Scientist: A lysine stands out in this site. It offers a positive charge on a helical surface that is otherwise rich in alanine, leucine and isoleucine. What is the target, and what faces that lysine at the start?

Colleague: The target is a Mor transcription activator family protein from Zoogloea sp., and the binder is a nanobody. Everything here, structures and changes in binding alike, comes from a computer model judging predicted interfaces; nothing is measured.

Target sequence: MNLPPVIRDLAALIGIENVMVLLDHHMLGCDWRISKTRDSEWYREWSDVLGEGPTDVVMRAWGGEVVYFANCAKVIQQERDRAMVAQYDALIADGLSTRAARRTLCRKFRLSDKRVRLIVNGAPPPVTQGPSILTNEQLDMFGF

Starting nanobody: EVQLVESGGGLVQAGGSLRLSCVASGISISDDSMAWYRQPPGNERDWVATIGYDRTFYADSVKGRFTVSRDNAKNTLYLQMNSLEPEDTATYYCWDINLDIWGQGTLVTVSS

This is the structural model for those sequences.
């Protein structure tokens, strides 16, 4: 595992899926003042994106601290994909059908069935140029 | 269906111990961020502990007394509660953070 320590701790607090949500909303790569109360700019911005539950967990764990969240999009996505594959394998071992396992993962990771199928079947991510982050629509276009 | 079911609550004397269980079905919790919350009578839900991939986090009021853990083979989250005090009296809930799914709760009563 090669996540930066702060990102690893954040993923442990709120799940790698929610870290991906923050990444997608351009909320990593800067400092945040984590408040001790819900009455703050940080709390409003993060709760609008994550909901109050995950934001409360971060507040309770790191309230009163200023935290830098490294922007490491490729590494975060790789960790999300690894976690999804591991969970897929566990669900299959527990007796779920492949379709039922994928539906569970779609809900958990907030991804389409096509994207989940790509990831759990081991297909490589598409290579891009220019703005290098694929949109969800582009990933869906690759038949996933 | 995805479901979390807590058990292990009950009446215990101050200074005693209890182990709570939260059994998950329809989802693997092996890599999930899972939390324990408690709601004392007449009060709001209060965070107790969170377990993530390879780390645990605890509220200051329970550090050193409570331990959160999981058994991946049984798809079960645990809360070991030692040195219980009357202020630990509450309904205890497990929560899967990513799915926003709560269990029904299990009541713990600590008598003096």
């Amino acid at each position: 595992m090669n996540l930066p320590p702060v990102i690893r701790d954040l993923a442990a607090l709120i799940g790698i899926e929610n870290v991906m949500v923050l990444l997608d909303h351009h909320m990593l790569g800067c400092d945040w003042r984590i408040s001790k109360t819900r009455d703050s700019e940080w709390y409003r911005e993060w709760s609008d994106v994550l909901g109050e539950g995950p934001t409360d967990v971060v507040m309770r764990a790191w309230g009163g601290e200023v935290v830098y969240f490294a922007n490491c999009a490729k590494v975060i996505q790789q960790e999300r994909d690894r976690a999804m594959v591991a969970q897929y394998d566990a669900l299959i071992a527990d007796g779920l059908s492949t379709r039922a396992a994928r539906r569970t993962l779609c809900r958990k990771f907030r991804l389409s069935d096509k994207r989940v199928r790509l990831i759990v079947n081991g297909a490589p991510p598409p290579v891009t140029q220019g703005p290098s982050i694929l949109t969800n629509e582009q990933l869906d276009m690759f038949g996933f | 269906e995805v479901q979390l079911v807590e058990s292990g609550g009950g009446l215990v004397q101050a200074g005693g111990s209890l182990r709570l269980s939260c059994v998950a079905s329809g989802i693997s919790i092996s890599d999930d961020s899972m939390a324990w919350y408690r709601q004392p009578p007449g009060n709001e839900r209060d965070w107790v502990a969170t377990i993530g991939y390879d780390r645990t986090f605890y509220a200051d009021s329970v550090k050193g007394r409570f331990t959160v853990s999981r058994d991946n083979a049984k798809n079960t989250l645990y809360l070991q509660m030692n040195s219980l005090e009357p202020e630990d009296t509450a309904t205890y809930y497990c929560w899967d953070i990513n799915l926003d799914i709560w269990g029904q709760g299990t009541l713990v009563t600590v008598s003096s």

Residues are numbered sequentially along each chain. The lysine is target K108, and the binder's D32, in CDR1, forms a salt bridge with it. Nearby in CDR1, S33 hydrogen-bonds to the target backbone at A11, A12 and G15. In CDR2, R55 pairs with target D9 and F57 lies against A12 and L13. In CDR3, W95 covers G53, P54 and V57, while L99 rests on R107 and K108.

Scientist: The first change is D54W, in CDR2. What does D54 do, and what happens with tryptophan there?

Colleague: Predicted binding is reduced, so the starting design remains the running best. D54 makes only light contact with target R8, and with W54 the model finds no placement it trusts. One plausible reason is that a small acid suits the neighbourhood of a positive arginine better than a large, uncharged aromatic.

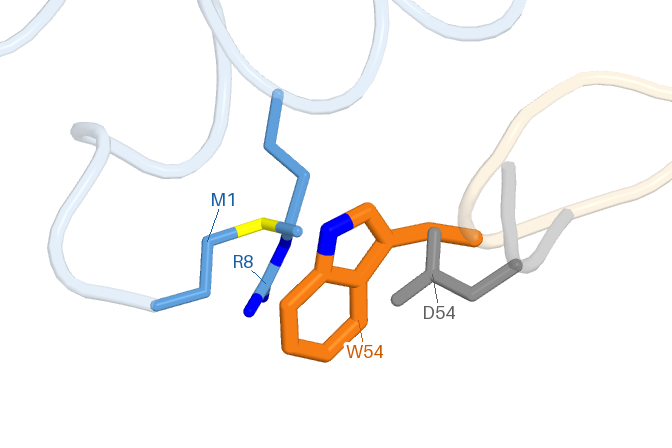
Close-up of D54W laid onto the earlier design's pose, with the old side chain in gray, the new one in orange and target residues M1 and R8 in blue. These views use one predicted model apiece and draw its polar contacts as dashes; the description keeps to bonds found in a majority of the models.

Scientist: Next come three changes together: S28W and D32N in CDR1, and L99Q in CDR3. How does the set do?

Colleague: It scores below the running best and is not kept. Before the changes, S28 grazes target A90 and L91, D32 holds K108 through opposite charge, and L99 lies on R107 and K108. Afterwards, none of these contacts can be read with confidence. D32N removes the negative charge facing K108, which may contribute, but the round cannot separate the three.

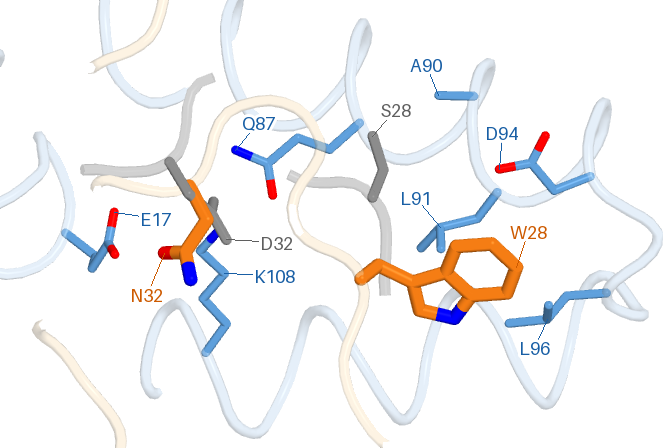
Close-up of S28W and D32N, with target residues E17, Q87, A90, L91, D94, L96 and K108.

Scientist: Two of those positions return with different residues: S28A and L99D, joined by S30I in CDR1. Does this set change the picture?

Colleague: It does: predicted binding is improved, and all three changes enter the running best. A28 now packs against target L91. I30, where serine had no steady contact, lies on Q87 and hydrogen-bonds to it through its own backbone. D99 gives up the contact with R107 but forms a salt bridge with K108, so that lysine now has two binder acids, D32 and D99.

Elsewhere, D32 gains a hydrogen bond to Q87, and Y53 touches A11 and hydrogen-bonds to E79, while R55 loses its packing on D9. The added negative charge beside K108 is a reasonable part of the explanation, though the gain belongs to the set.

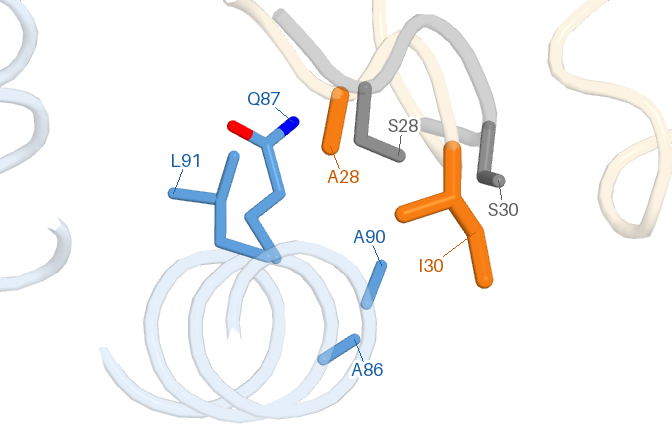
Close-up of S28A and S30I, with target residues A86, Q87, A90 and L91.

Scientist: Now S33H in CDR1, with G52L and R55D in CDR2. What are those residues doing beforehand, and how does the trio fare?

Colleague: It is predicted to be severely damaging, so the running best stands. S33 hydrogen-bonds to the backbone of target A11, A12 and G15 and touches I14. G52 only skims A12. R55 packs on R8 and A12 and pairs with D9. With all three replaced, the model loses confidence in the complex. R55D would place an acid near the acidic D9, a likely source of repulsion, but the blame cannot be divided from this round alone.

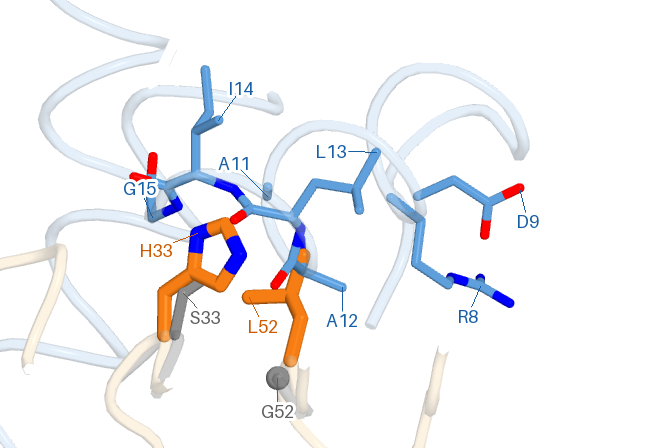
Close-up of S33H and G52L laid onto the earlier design's pose, with target residues R8, D9, A11, A12, L13, I14 and G15.

Scientist: A single change follows, D31F in CDR1. In the running best, D31 has a salt bridge with target R82. What does phenylalanine do instead?

Colleague: It is expected to enhance affinity, and F31 joins the running best. The salt bridge with R82 goes, and the ring packs on target A83 and A86. The likely reading is that a greasy side chain suits these small, nonpolar alanines better than an acid does.

Other contacts shift too. A28 gains a backbone hydrogen bond to K108, and S33 gains hydrogen bonds to the backbone of L13 and I14. T50 loses its packing on L13, and Y53 loses its contacts with A11 and E79.

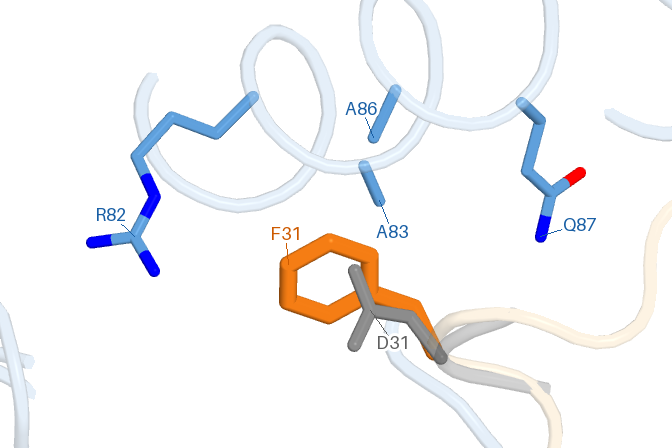
Close-up of D31F, with target residues R82, A83, A86 and Q87.

Scientist: D54W comes up again, now on this improved background. Does the new context alter the result?

Colleague: Not for the better: it scores far below the running best and is dropped. D54 lightly touches target R8 and A12, and W54 again leaves the model without a dependable arrangement. The earlier inference still fits, since the change swaps a small negative side chain near R8 for a bulky neutral one.

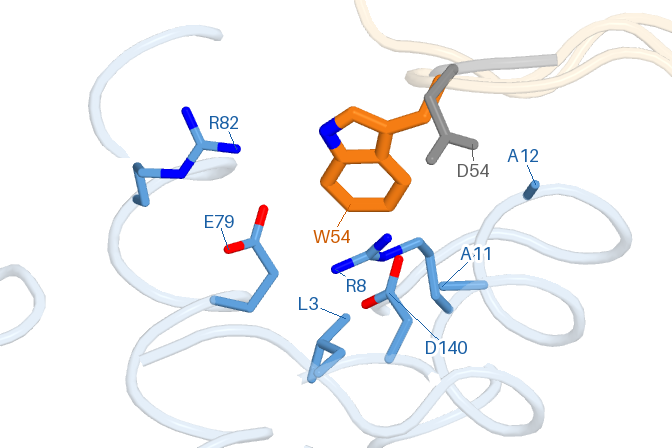
Close-up of D54W on the updated design, with target residues L3, R8, A11, A12, E79, R82 and D140.

Scientist: What about F57I, in CDR2? Both residues are hydrophobic, so is the aromatic ring important?

Colleague: The prediction suggests so. F57I is expected to reduce affinity sharply, and F57 stays. The phenylalanine packs on target A12 and L13; with isoleucine, no reliable pose emerges. Isoleucine is greasy too, so hydrophobicity alone seems insufficient. The larger, flat aromatic ring probably fills this spot better.

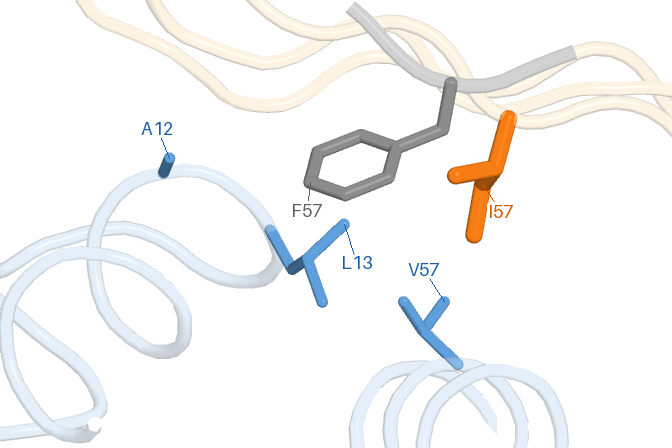
Close-up of F57I, with target residues A12, L13 and V57.

Scientist: Back to the residue facing the lysine: D32Y. Could a tyrosine take over there?

Colleague: Predicted binding is strongly reduced, so D32 remains. The aspartate pairs with target K108 and hydrogen-bonds to Q87, even though it sits rather close to the acidic E17. Tyrosine brings size and a polar group but no negative charge, and the model no longer places the complex confidently. Losing the charge opposite K108 is the simplest explanation.

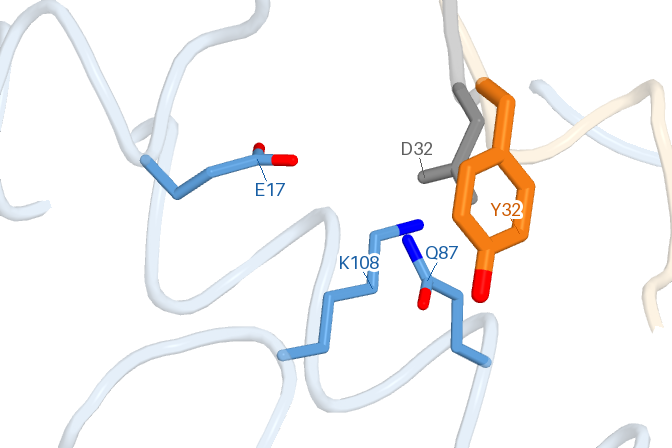
Close-up of D32Y, with target residues E17, Q87 and K108.

Scientist: In CDR3, N98S replaces one small polar residue with a smaller one. N98 hydrogen-bonds to the backbone of target I14 and packs on E17. What follows?

Colleague: Predicted binding is improved, and S98 is carried forward. The serine hydrogen-bonds to E17 but gives up the bond to the I14 backbone. Other contacts disappear as well: A28's backbone bond to K108, S33's bond to the backbone of I14, and I97's packing on P54. The contacts therefore don't account for the gain. Serine's smaller size may ease the fit, but that is a tentative guess.

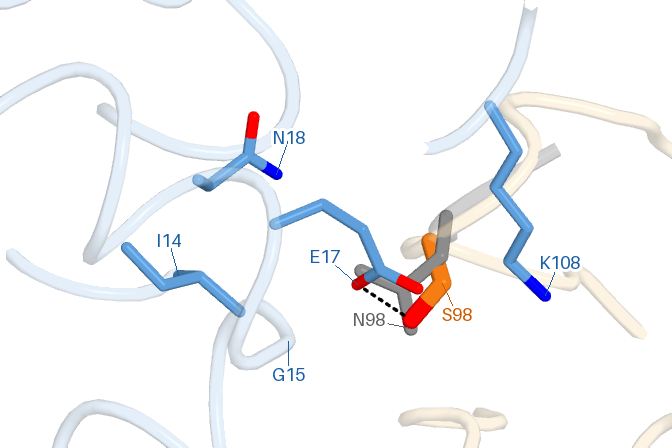
Close-up of N98S, with target residues I14, G15, E17, N18 and K108.

Scientist: Next is I30Y, in CDR1. If I30 works by lying on the target, could a larger tyrosine cover more?

Colleague: It is predicted to be highly damaging, and I30 is retained. The isoleucine packs on target A86 and Q87, while its backbone hydrogen-bonds to Q87. With tyrosine, the model gives no trustworthy pose. The side chain is bulkier and more polar, so it may simply not fit where the compact isoleucine does.

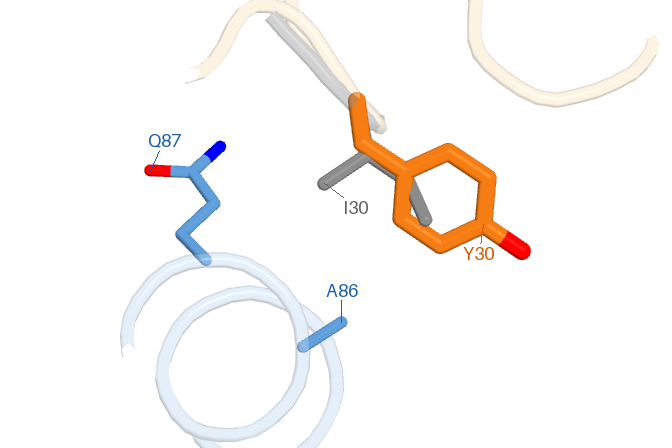
Close-up of I30Y laid onto the earlier design's pose, with target residues A86 and Q87.

Scientist: F31L tests the neighbouring position. Does F31 need its ring, as F57 seems to?

Colleague: Apparently not: predicted binding is essentially unchanged. With no gain to justify a swap, the running best keeps F31. L31 still packs on target A83 but loses A86. Meanwhile A28 regains a backbone hydrogen bond to K108, and Y53 reaches R8 and A11. Leucine is also hydrophobic, which probably explains why it is tolerated beside the alanines.

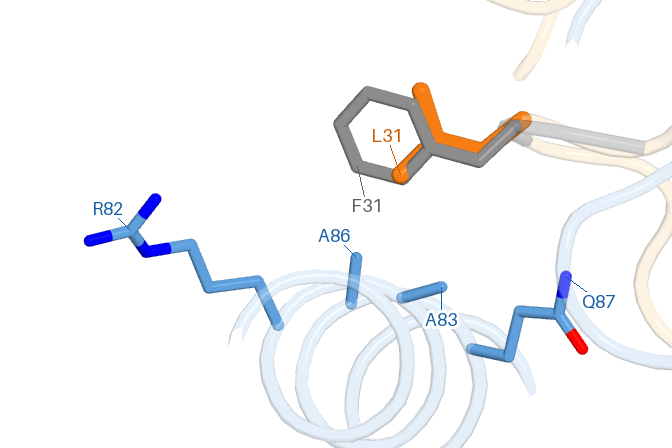
Close-up of F31L, with target residues R82, A83, A86 and Q87.

Scientist: Another three-part round: A28I and I30K in CDR1, with D99L in CDR3. The last restores the starting leucine. What is the outcome?

Colleague: The set scores far below the running best and is rejected. The binder's pose shifts. I28 reaches target A90, L91 and D94, and L99 touches T104, R107 and K108 while its backbone hydrogen-bonds to R107. Against that, K30 has no steady contact, D99's salt bridge with K108 is gone, and D32 loses its bond to Q87. F31 moves from A83 and A86 onto Q87 and A90.

So new contacts do not rescue the design. Loss of the acid at 99 may matter, but the changes came together and none can be singled out.

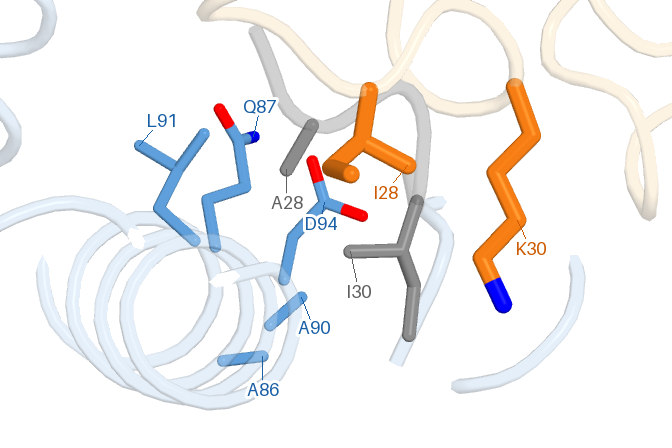
Close-up of A28I and I30K, with target residues A86, Q87, A90, L91 and D94.

Scientist: Now CDR2 alone, with T50I, Y53V and F57L. All three bring in aliphatic side chains. How does the target receive them?

Colleague: Poorly, by the prediction: affinity is expected to fall greatly, and the running best is untouched. The pose shifts again. I50 moves onto target V57, V53 packs on A12 and bonds to it backbone to backbone, and L57 leaves A12 and L13 for R60 and A61. D46 gains a salt bridge with R60, but I30 loses its backbone bond to Q87. Removing the ring at 57 fits the F57I result, though this round does not isolate it.

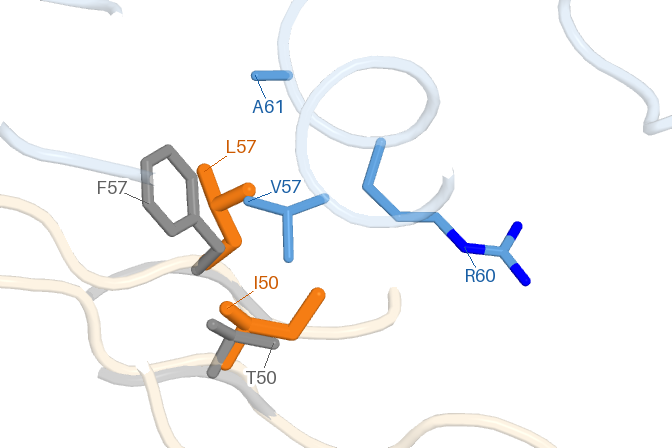
Close-up of T50I and F57L, the old binder laid onto the new pose, with target residues V57, R60 and A61.

Scientist: D32G takes the side chain at 32 away altogether. It also removes the acid near target E17. Which effect dominates?

Colleague: The loss does: predicted binding is heavily reduced, and D32 stays. G32 merely brushes Q87, with no salt bridge to K108. Any relief from the nearby E17 does not compensate. As with D32Y, the missing negative charge is the likeliest cause.

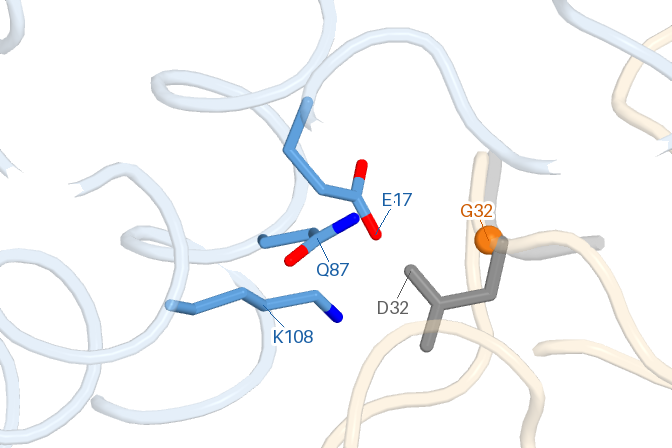
Close-up of D32G, with target residues E17, Q87 and K108.

Scientist: S33D puts an acid beside D32. S33 is the residue bonded to the target backbone at A11, A12 and G15. Can aspartate replace it?

Colleague: It is predicted to be very damaging, so S33 is kept. The serine's bonds and its contact with target I14 give way to an arrangement the model does not trust. Aspartate is larger and negatively charged, and a spot served by a small, neutral side chain probably suits neither property.

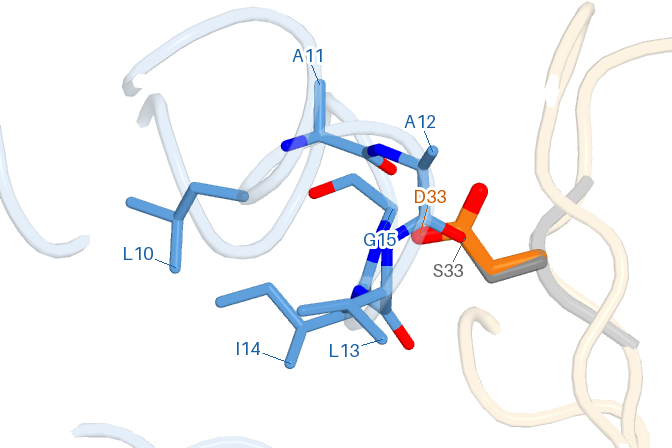
Close-up of S33D laid onto the earlier design's pose, with target residues L10, A11, A12, L13, I14 and G15.

Scientist: R55E reverses a charge. R55 pairs with target D9 but also sits near the positive R8. Might glutamate pair with R8 instead?

Colleague: It does, yet the design scores far below the running best, and R55 remains. E55 forms a salt bridge with R8 and still packs on A12, but now lies close to D9, acid against acid. One favourable pair replaces another, so the contacts don't explain why the predicted loss is so large. They show only that pairing with R8 is not an adequate substitute.

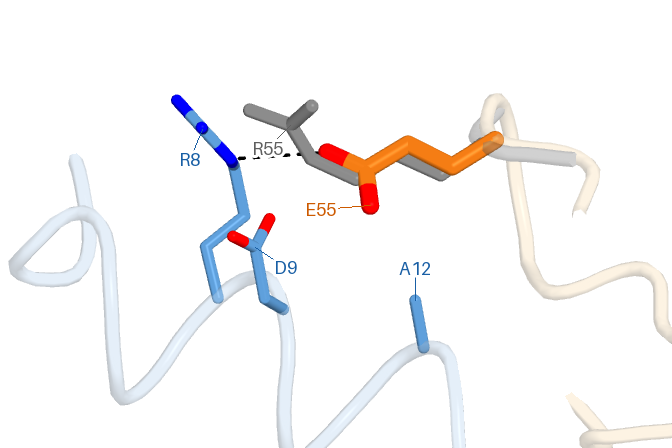
Close-up of R55E, with target residues R8, D9 and A12.

Scientist: Then F31Y, which keeps the ring and adds a hydroxyl. Does it matter?

Colleague: Hardly: predicted binding is unchanged, and F31 stays in the running best. Y31 packs on target A83 and A86 as phenylalanine does, and also touches R82. The retained aromatic bulk likely explains the tolerance, and the extra contact brings no clear benefit.

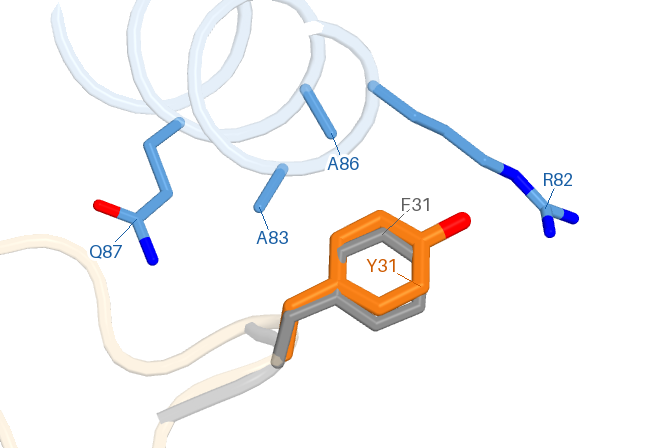
Close-up of F31Y, with target residues R82, A83, A86 and Q87.

Scientist: Where does that leave the design?

Colleague: The overall best carries S28A, S30I, D31F, N98S and L99D, and is predicted to bind far better than the start.

Final nanobody: EVQLVESGGGLVQAGGSLRLSCVASGIAIIFDSMAWYRQPPGNERDWVATIGYDRTFYADSVKGRFTVSRDNAKNTLYLQMNSLEPEDTATYYCWDISDDIWGQGTLVTVSS

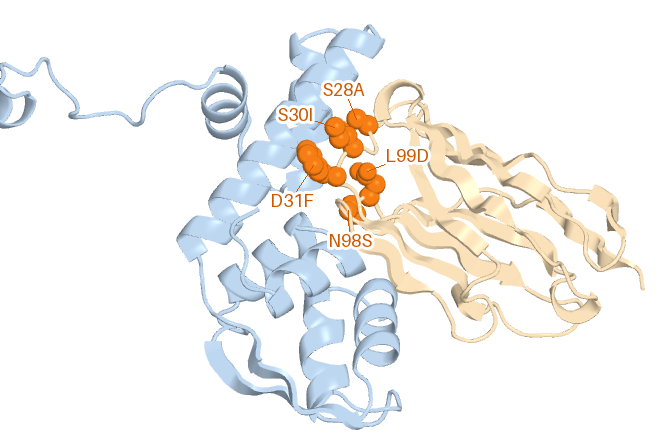
The whole final complex, with the target in pale blue, the binder in pale orange and the side chains that differ from the start as orange spheres.

Scientist: So what does this target want from a binder?

Colleague: The predictions favor an acid opposite K108. D32 is the clearest case, since both tyrosine and glycine are costly there. D99 adds a second acid, though its value was only seen alongside other changes.

They favor a hydrophobic side chain at 31 against A83 and A86, where phenylalanine, leucine and tyrosine score alike and aspartate scores below phenylalanine. At 30, compact isoleucine is preferred to tyrosine on A86 and Q87; lysine appeared only in a losing set. A28 came in with a winning set, so its own share is unknown.

At 57, they favor phenylalanine on A12 and L13, with isoleucine a poor stand-in. S33 should stay small and neutral to bond with the backbone of A11, A12 and G15. R55 should stay positive to pair with D9, and D54 is better left as a small acid near R8 than made tryptophan. Serine at 98 is favored over asparagine, for reasons the contacts leave open. W95, on G53, P54 and V57, was never varied, so its importance is untested.

What to avoid, on these predictions, is losing the charge at 32, reversing it at 55, or putting bulk at 54 or 30. New contacts alone are a weak guide: two of the sets that shifted the pose gained several and still scored far below.